Interface mutations in an antibody Fv designed against human RNA polymerase III polypeptide F

The target is a sequence from a variant of the human DNA-directed RNA polymerase III 39 kDa polypeptide F. The site addressed by the antibody Fv comprises helical surfaces and a connecting loop, where hydrophobic side chains lie among acidic and basic ones.

Target sequence: GSSGSSGGQLDLLRSNTGLLYRIKDSQNAGKMKGSDNQEKLVYQIIEDAGNKGIWSRDVRYKSNLPLTEINKILKNLESKKLIKAVKSVSGPSSG

Starting Fv: VH: QVQLQQSGAELVKPGASVKLSCTPSGFKSKYYWIQWVKQRPEQGLEWIGRIFIKLDITKYDPKFQGKATITADTSSNTAYLQLSSLTSEDTAVYYCASLQVDVGHGSVESYWGQGTTVTVSS VL: DIEMTQSPSSLGVSVGEKVTMSCKSSQNLLDSGDNKNNLAWYQQKPGQSPKLLIYWASTRASGVPDRFTGTGSGTDFTLTISSVKAEDLAVYYCQQFFSSTPTFGAGTKLELK

In silico complex, binder last:
């Protein structure tokens, strides 16, 4: 097994950050009609975060959904133009 | 203190229905699921399903679809488990539970109600 | 549907013994996004509700003594009690929470010889 190069591992962790999401246009909330219940939950969490947005890791923790489902849901909501990623930074939660 | 208070024991006849309640209190987060778990006498734990009370969102194990109906009353912050067409196989202790992940450290806490015994007897 | 298989179904032990028990899943429980195994261990004493012992396969829950150790990754997991005390006599369950339908294993019952 490879011995960990500490410099390389640290740089990867700094670049492997979650995305900050917020509602793209609150007037588009009607596009949630027919969406599955998990998408509605994730949308509500992001909406509650307001203009500050919310990191994808915190969406996962608040929703208590598996990460693979969260990533799928976020992609689906983004493709429907209901949410947008507003920045990507090193570091997990804003808290 | 965080608590999940469950309704009292039920003695019911085959073919009837029963509705059990679970009322969480003391949770700091408004984002949590209430899960229901069945345990027949001297048997293991079976996950039935869960509800996100605030949004009335449910998910079921397919084995319990048609048997179990999970609902909530958001004004009283209470989750319910209704069991229909009761048979002797439904005699069990039914637990409600919530697993919560703290923001920050990612630590996990698990809270369980005291359980409600349902006895189906002829 | 992820099946969870625990073995053995029961173990007879003496106080002070080291014991191990196995939990195997039908699917990989390691989430590649955060490198966490979505596996928990619970202890249930007679007449009581289950109590969380281990989460993320190897992290002890608050207040759980150091003698309880979870190990493993992927599909194969082990709970070890390094020196059994009388208060450890219980049924131990593993649970996957990788999927949206988190299933339990059938349990391993720890009994005195």
């Amino acid at each position: 097994g490879s011995s960990g190069s500490s410099g390389g591992q640290l740089d990867l962790l700094r670049s492997n950050t979650g995305l900050l999401y917020r509602i793209k246009d609150s007037q588009n909330a009607g596009k949630m009609k027919g969406s599955d219940n998990q998408e509605k939950l994730v949308y509500q969490i992001i909406e509650d975060a307001g203009n500050k947005g919310i990191w994808s890791r915190d969406v996962r923790y608040k929703s208590n959904l598996p990460l693979t489902e969260i990533n799928k849901i976020l992609k689906n909501l983004e493709s429907k133009k209901l949410i947008k990623a507003v920045k990507s930074v090193s570091g997990p939660s804003s808290g | 203190q965080v608590q999940l208070q469950q309704s009292g024991a039920e003695l019911v006849k085959p073919g009837a229905s029963v509705k059990l309640s679970c009322t969480p209190s003391g949770f700091k987060s408004k984002y949590y699921w209430i899960q229901w778990v069945k345990q027949r006498p001297e048997q293991g734990l079976e996950w039935i399903g869960r509800i996100f009370i605030k949004l009335d969102i449910t998910k079921y194990d397919p084995k319990f679809q048609g048997k179990a109906t999970i609902t909530a009353d958001t004004s009283s912050n209470t989750a319910y488990l209704q069991l229909s067409s009761l048979t002797s196989e439904d005699t069990a202790v039914y637990y409600c539970a919530s697993l919560q992940v703290d923001v920050g450290h990612g630590s996990v806490e698990s809270y369980w109600g005291q359980g409600t015994t349902v006895t189906v007897s002829s | 549907d992820i099946e969870m298989t625990q073995s053995p179904s029961s173990l007879g032990v003496s106080v002070g013994e080291k014991v191990t028990m196995s939990c195997k899943s039908s699917q990989n429980l390691l989430d590649s996004g955060d490198n966490k195994n979505n596996l928990a261990w619970y202890q249930q004493k007679p007449g009581q509700s289950p109590k969380l012992l281990i989460y993320w396969a190897s992290t002890r829950a608050s207040g759980v003594p150091d003698r309880f150790t979870g190990t493993g990754s992927g599909t194969d997991f082990t709970l070890t009690i390094s020196s059994v005390k009388a208060e450890d006599l219980a049924v131990y369950y593993c649970q996957q929470f990788f999927s949206s339908t988190p299933t339990f294993g059938a349990g391993t019952k720890l009994e005195l010889k």

All structures and outcomes described here come from computation, and none is a measurement. Binder residues carry the prefix HC (heavy chain) or LC (light chain), and unprefixed residues belong to the target. Numbering is sequential along each chain and follows no antibody scheme. Each candidate is made from, and compared with, the best design so far, called the baseline.

In the starting model, the heavy chain gathers around target Leu41 and reaches Asp48 and the stretch from Asp58 to Asn64. The light chain meets Arg60 and Leu67 through CDR-L1.

Once HC p.Phe52Asn and HC p.Gly104Glu are made, the predicted interaction with the target is undermined. In the baseline, HC Phe52 in CDR-H2 rests against Leu41, while HC Gly104 in CDR-H3 has no lasting contact. The candidate cannot be placed reliably on the target, and the effect of removing the ring cannot be separated from that of adding a charge.

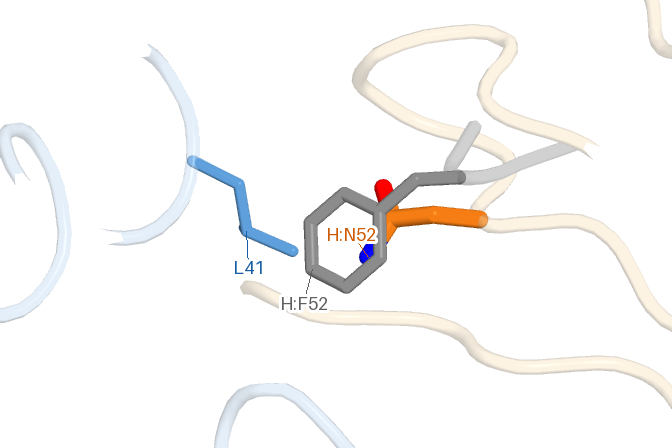
HC p.Phe52Asn beside target Leu41, with the old side chain in gray, the new one in orange and the target in blue. Dashes in these pictures mark polar contacts in a single prediction; some don't hold up in repeat predictions, and the text doesn't count them.

The HC p.Tyr31His variant is predicted to engage the target less strongly than the baseline does. HC Tyr31 in CDR-H1 lies against Ile45 and Lys62 and hydrogen-bonds to Asp48. The variant's binding geometry is uncertain, but the smaller histidine ring probably cannot reproduce this combination of packing and polar reach.

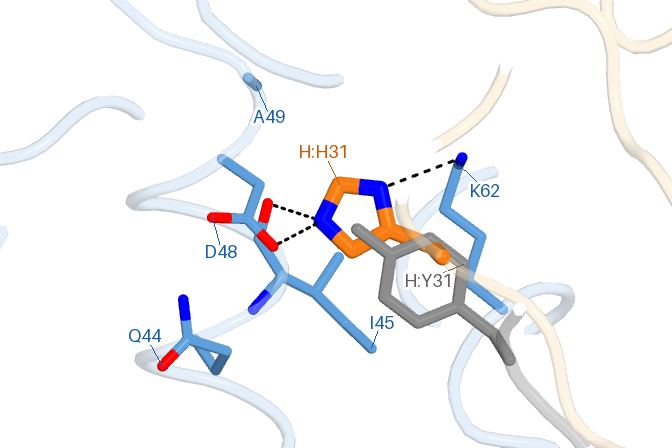
HC p.Tyr31His with target Gln44, Ile45, Asp48, Ala49 and Lys62.

With LC p.Phe97Met tried, binding holds steady in the model. LC Phe97 in CDR-L3 has no persistent target contact, and methionine only grazes Pro66, suggesting a peripheral position. The salt bridge from HC Lys54 to Asp48 disappears without evident net cost. The baseline is retained.

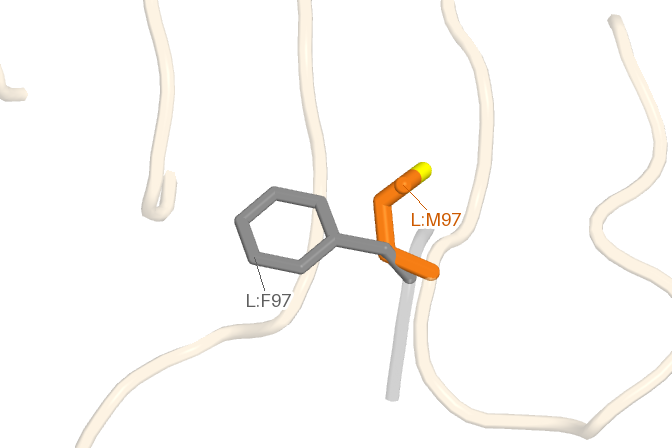
LC p.Phe97Met, with no target residue near enough to be drawn.

Carrying HC p.Tyr31Gln and HC p.Gly104Glu, the binder is expected to bind far less readily. No dependable complex emerges. Glutamine can form hydrogen bonds but lacks the ring that meets Ile45 and Lys62, which may account for part of the loss. The glutamate could also contribute by restricting CDR-H3 where glycine allows flexibility.

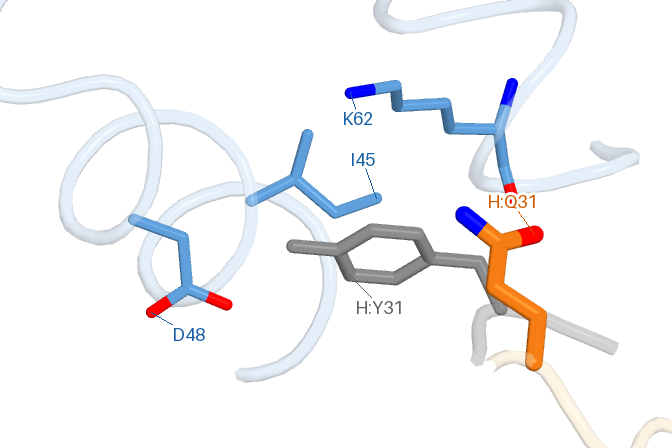
HC p.Tyr31Gln, superimposed on the baseline pose, with target Ile45, Asp48 and Lys62.

Introducing HC p.Leu99Asp decreases the predicted affinity. HC Leu99 in CDR-H3 hydrogen-bonds to Asn64 through its backbone, and the variant has no well-defined placement. Aspartate has the same backbone, so this contact alone does not explain the result. The leucine side chain may help hold the loop in shape.

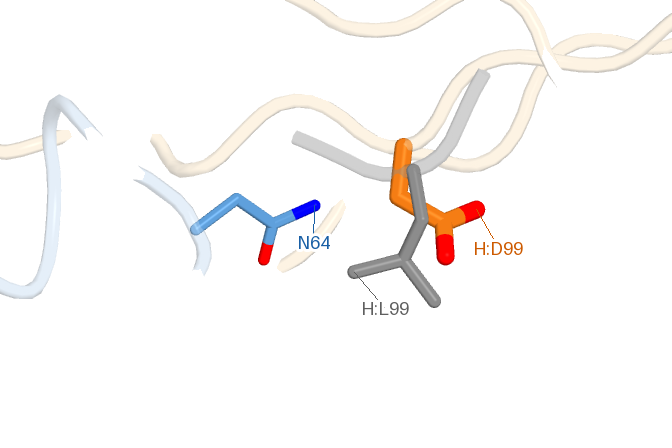
HC p.Leu99Asp, superimposed on the baseline pose, with target Asn64.

Once HC p.Phe52Asn and HC p.Glu109Lys are made, the modelled interaction is severely undermined. The first mutation removes the ring next to Leu41, and the second reverses a CDR-H3 charge that has no stable target partner. The new contacts cannot be established, and either mutation or their combination could be responsible.

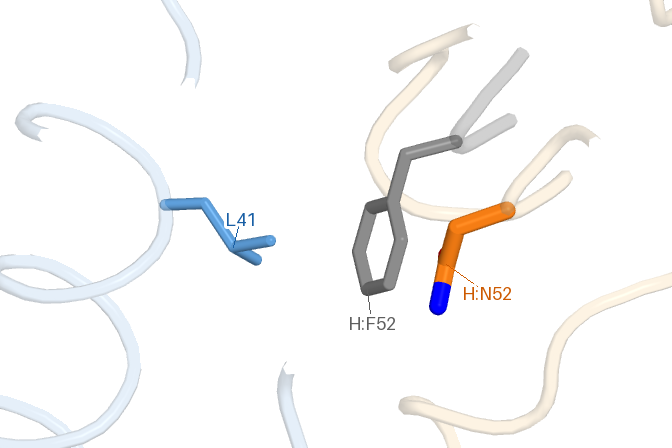
HC p.Phe52Asn next to target Leu41.

The variant with HC p.Trp33Tyr and HC p.Ile57Leu is computed to engage the target less strongly than the baseline does. HC Trp33 in CDR-H1 contacts Leu41 and hydrogen-bonds to the Ser63 backbone, while HC Ile57 in CDR-H2 covers Asn37 and Leu41. Both substitutions are conservative, yet the complex becomes uncertain, which suggests that exact shape matters at one or both positions.

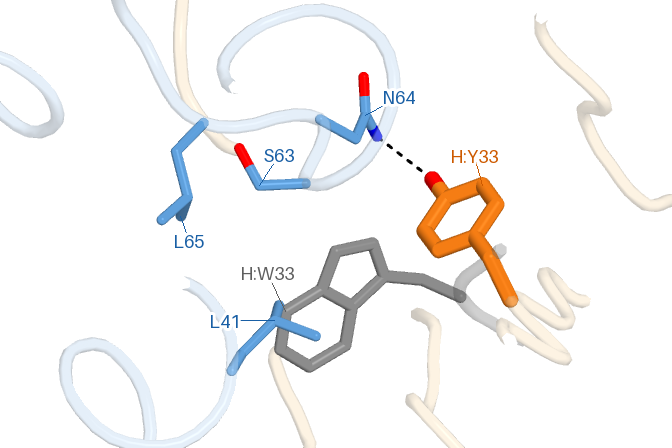
HC p.Trp33Tyr with target Leu41, Ser63, Asn64 and Leu65.

With LC p.Gly33Arg and LC p.Phe98Asp tried together, binding drops in the model. The original residues, in CDR-L1 and CDR-L3, only brush Leu67 and Pro66, respectively, and the candidate yields no trustworthy arrangement. Arginine may be unwelcome in a loop facing target Arg60, although replacing an aromatic ring with aspartate could matter as much.

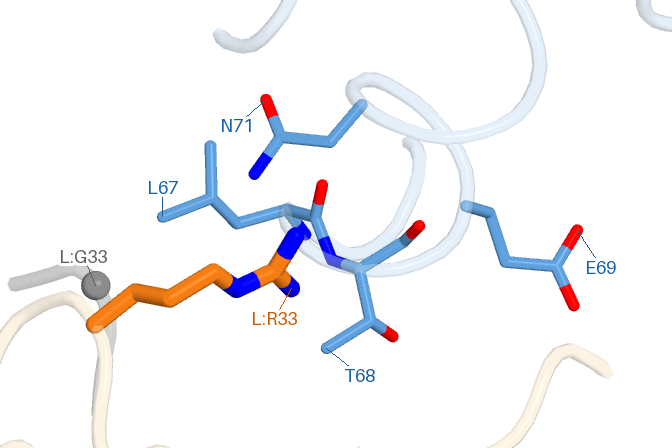
LC p.Gly33Arg, superimposed on the baseline pose, with target Leu67, Thr68, Glu69 and Asn71.

Carrying LC p.Gly33Asp, the binder is predicted to bind more readily. Where glycine scarcely reaches Leu67, aspartate packs against it, forms salt bridges with Arg57 and Arg60, and makes a backbone hydrogen bond to Arg57. Charge complementarity with this basic patch is the likely benefit. Elsewhere, HC Arg50 gains a hydrogen bond to the Asn64 backbone and LC Ser100 settles against Pro66. The HC Lys54 salt bridge to Asp48 is lost, as is the packing of HC Leu55 on Gln44 and of LC Asp31 on Leu67. This candidate becomes the baseline.

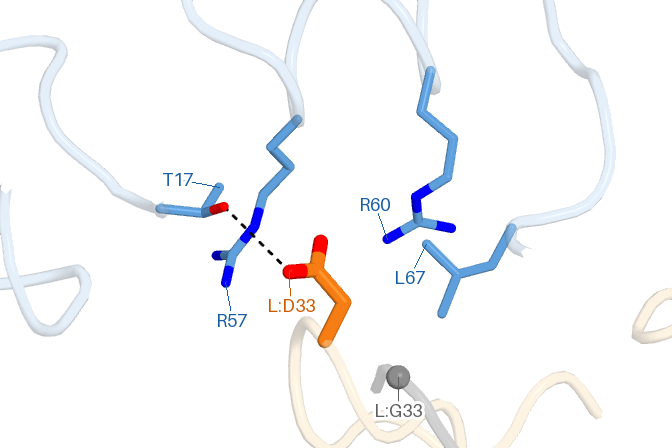
LC p.Gly33Asp with target Thr17, Arg57, Arg60 and Leu67.

Introducing HC p.Trp33Asp greatly decreases the computed affinity. In the current baseline, the tryptophan hydrogen-bonds to the Ser63 backbone and leans on Asn64. The variant has no reliable bound structure. A short carboxylate offers neither the indole's broad surface nor its hydrogen-bond donor, which plausibly explains the loss.

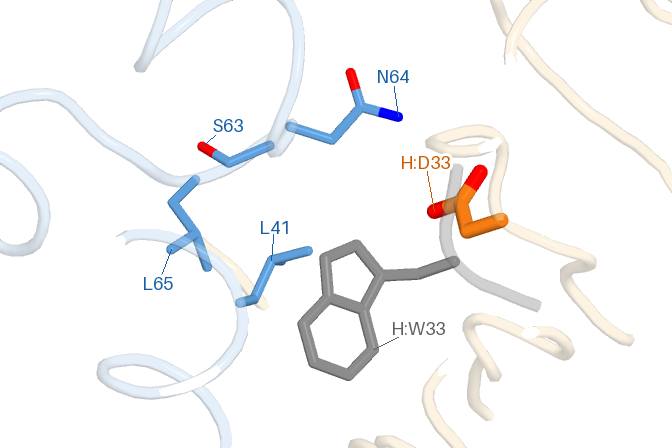
HC p.Trp33Asp with target Leu41, Ser63, Asn64 and Leu65.

Once LC p.Asp31Glu is made, the predicted interaction is strengthened. LC Asp31 in CDR-L1 forms a salt bridge with Arg60 in the baseline, whereas glutamate lies against Leu67. LC Asp33 exchanges its salt bridge and backbone hydrogen bond to Arg57 for packing on that residue, and LC Trp56 gains contact with Tyr61. The extra methylene may allow a closer fit while keeping the loop acidic. The mutation is carried forward.

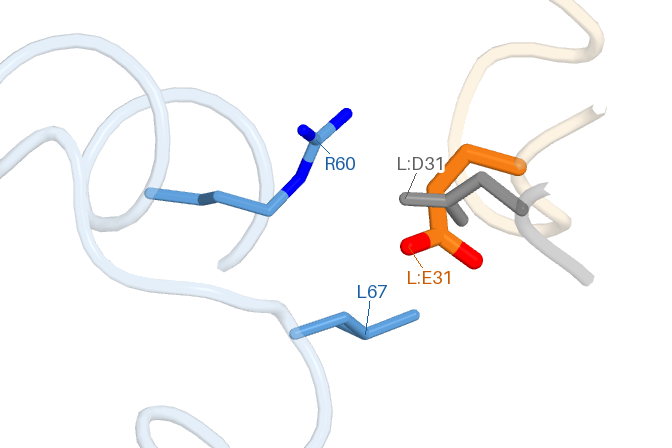
LC p.Asp31Glu with target Arg60 and Leu67.

The variant with HC p.Tyr31Leu and LC p.Ser99Leu is expected to engage the target far less strongly than the baseline does. HC Tyr31 packs against Ile45, Asp48 and Lys62 and hydrogen-bonds to Asp48, whereas LC Ser99 in CDR-L3 merely skims Pro66. The variant's contacts are unresolved. Losing the tyrosine ring and hydroxyl is a plausible cause, consistent with the earlier replacements, but a light-chain contribution cannot be excluded.

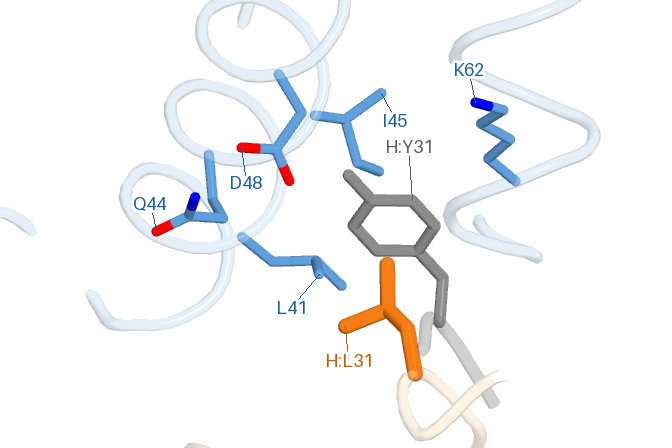
HC p.Tyr31Leu, superimposed on the baseline pose, with target Leu41, Gln44, Ile45, Asp48 and Lys62.

With HC p.Leu55Phe and LC p.Pro102Phe tried together, binding rises in the model. HC Phe55 in CDR-H2 keeps the backbone hydrogen bond to Asn37 and extends the leucine's packing from Leu41 to Lys40 and Gln44, as a broad ring lying along a helix can. LC Phe102 in CDR-L3 lightly touches Asn64, where proline has no regular contact. HC Lys59 also gains a hydrogen bond to Gln38 and a salt bridge with Glu69. The new contacts are mostly on the heavy chain, but neither mutation is tested alone. Both enter the baseline.

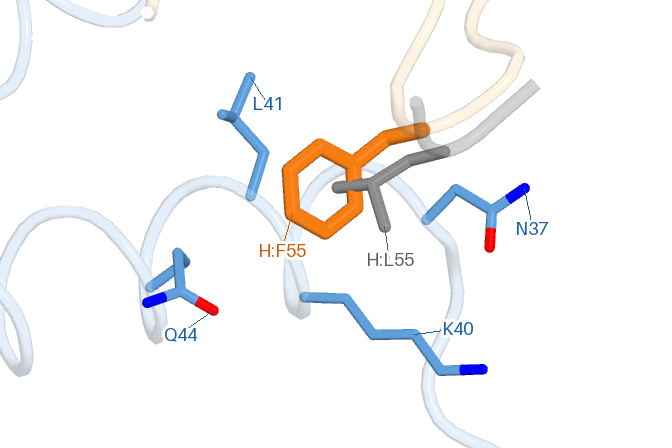
HC p.Leu55Phe with target Asn37, Lys40, Leu41 and Gln44.

Carrying HC p.Phe52Asn and HC p.Val108Met, the binder is predicted to bind about as before. HC Asn52 keeps only a trace of the ring's contact with Leu41, and HC position 108 in CDR-H3 has no steady partner with either residue. HC Tyr31 gains packing on Leu41 while losing it on Asp48, HC Asp56 adds a backbone hydrogen bond to Asn37, LC Glu31 meets Arg60, and HC Val103 leaves Asp58. HC Phe52 thus appears dispensable here. The earlier losses involving it may reflect the accompanying mutations, or the present interface may compensate better. The baseline is unchanged.

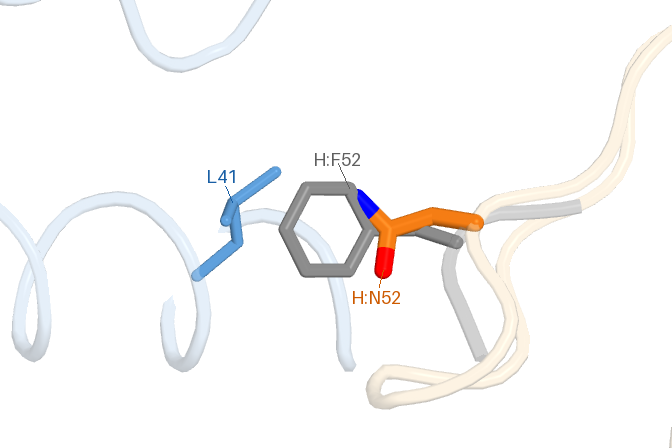
HC p.Phe52Asn with target Leu41.

Introducing LC p.Ser100Trp leaves the modelled affinity essentially unchanged. The CDR-L3 serine contacts Pro66, and tryptophan spreads further over Gln38, Leu65 and Glu69, while LC Glu31 gains packing on Arg60. However, HC Lys59 loses its bonds to Gln38 and Glu69. The added surface may simply offset the lost polar interactions, and the mutation is not adopted.

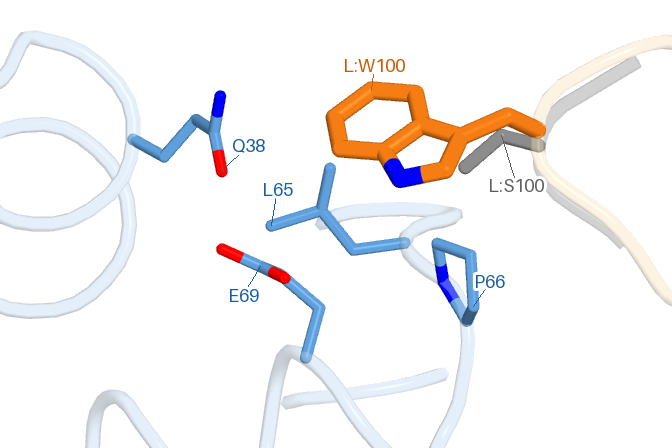
LC p.Ser100Trp with target Gln38, Leu65, Pro66 and Glu69.

Once LC p.Asn38Glu is made, the predicted interaction is preserved at about the baseline level. A marginal CDR-L1 contact with Arg60 becomes a salt bridge, and LC Phe102 packs against Asn64. Arg60 already pairs with LC Asp33 and LC Asp34, so another acid may have little to add. The baseline stands.

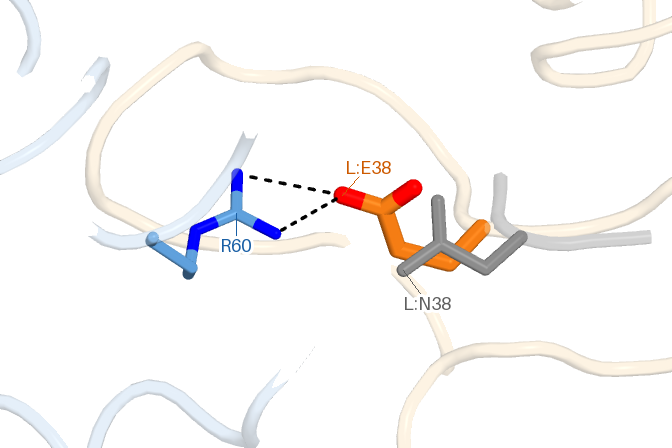
LC p.Asn38Glu with target Arg60.

The HC p.Val103Thr variant is computed to engage the target about as strongly as the baseline does. The CDR-H3 valine contacts Asp58, Tyr61 and Lys62, and threonine retains Asp58 and Lys62, probably because it has a similar branched shape. LC Glu31 gains contact with Arg60, while LC Ser100 loses Pro66. The mutation is not carried forward.

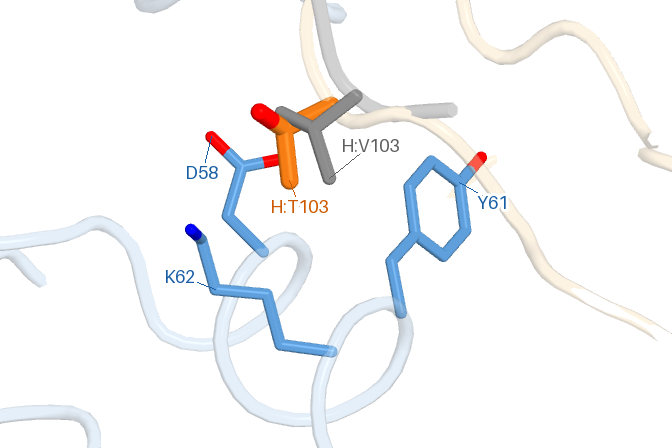
HC p.Val103Thr with target Asp58, Tyr61 and Lys62.

With HC p.Val103Ile and LC p.Asp33Gln tried together, binding holds steady in the model. Isoleucine likewise keeps Asp58 and Lys62 but not Tyr61, on which LC Asp34 also stops packing. LC Gln33 still lies against Arg57 and Leu67 and replaces the Arg60 salt bridge with hydrogen bonds to Ser56 and Arg60. A neutral polar residue may therefore serve here, so the earlier gain from aspartate need not depend on charge alone, although the paired mutation limits this inference. Neither change is kept.

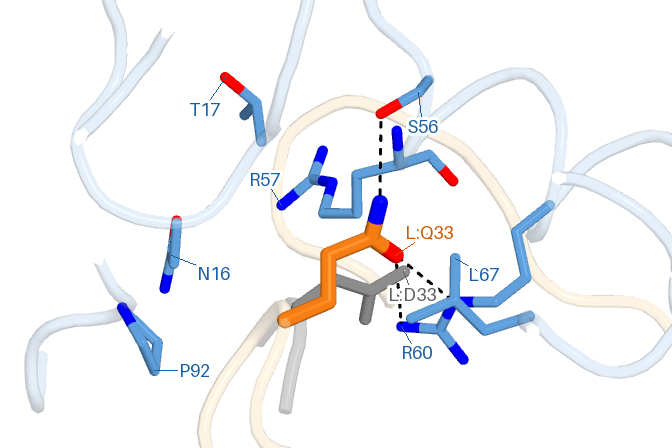
LC p.Asp33Gln with target residues including Ser56, Arg57, Arg60 and Leu67.

The best design overall combines LC p.Gly33Asp, LC p.Asp31Glu, HC p.Leu55Phe and LC p.Pro102Phe. It is predicted to bind far better than the starting Fv, and its interface is modelled with confidence.

Final Fv: VH: QVQLQQSGAELVKPGASVKLSCTPSGFKSKYYWIQWVKQRPEQGLEWIGRIFIKFDITKYDPKFQGKATITADTSSNTAYLQLSSLTSEDTAVYYCASLQVDVGHGSVESYWGQGTTVTVSS VL: DIEMTQSPSSLGVSVGEKVTMSCKSSQNLLESDDNKNNLAWYQQKPGQSPKLLIYWASTRASGVPDRFTGTGSGTDFTLTISSVKAEDLAVYYCQQFFSSTFTFGAGTKLELK

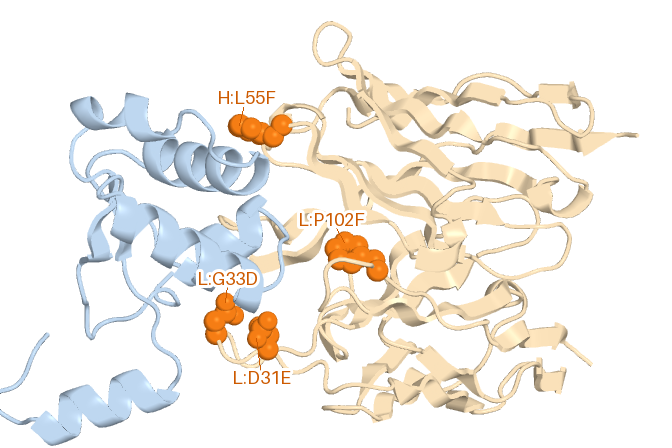
The whole final complex, with the target in pale blue, the binder in pale orange and the side chains that differ from the start as orange spheres.

Against this target, the predictions favor aromatic anchors on the heavy chain: HC Tyr31 to pack against Ile45 and Lys62 while hydrogen-bonding to Asp48, and HC Trp33 to meet the backbone of Ser63 and the adjoining loop. They also favor leucine over aspartate at HC position 99, beside Asn64. The helix around Leu41 appears to suit hydrophobic cover from HC Phe55 and HC Ile57, with HC Lys59 reaching Gln38 and Glu69, although the benefit of HC Phe55 is seen only together with LC Phe102. On the light chain, the predictions favor an acidic, polar CDR-L1 facing Arg57, Arg60 and Leu67, with LC Glu31, LC Asp34, and aspartate or possibly glutamine at LC position 33.

HC position 103 accepts the branched residues tested, while more bulk at LC position 100 or another acid near Arg60 adds contacts without a predicted gain. The predictions argue against replacing HC Tyr31 and against aspartate at HC positions 33 and 99. They also disfavor HC Glu104, HC Lys109, LC Arg33 and LC Asp98, with less certainty because each appears only alongside another mutation.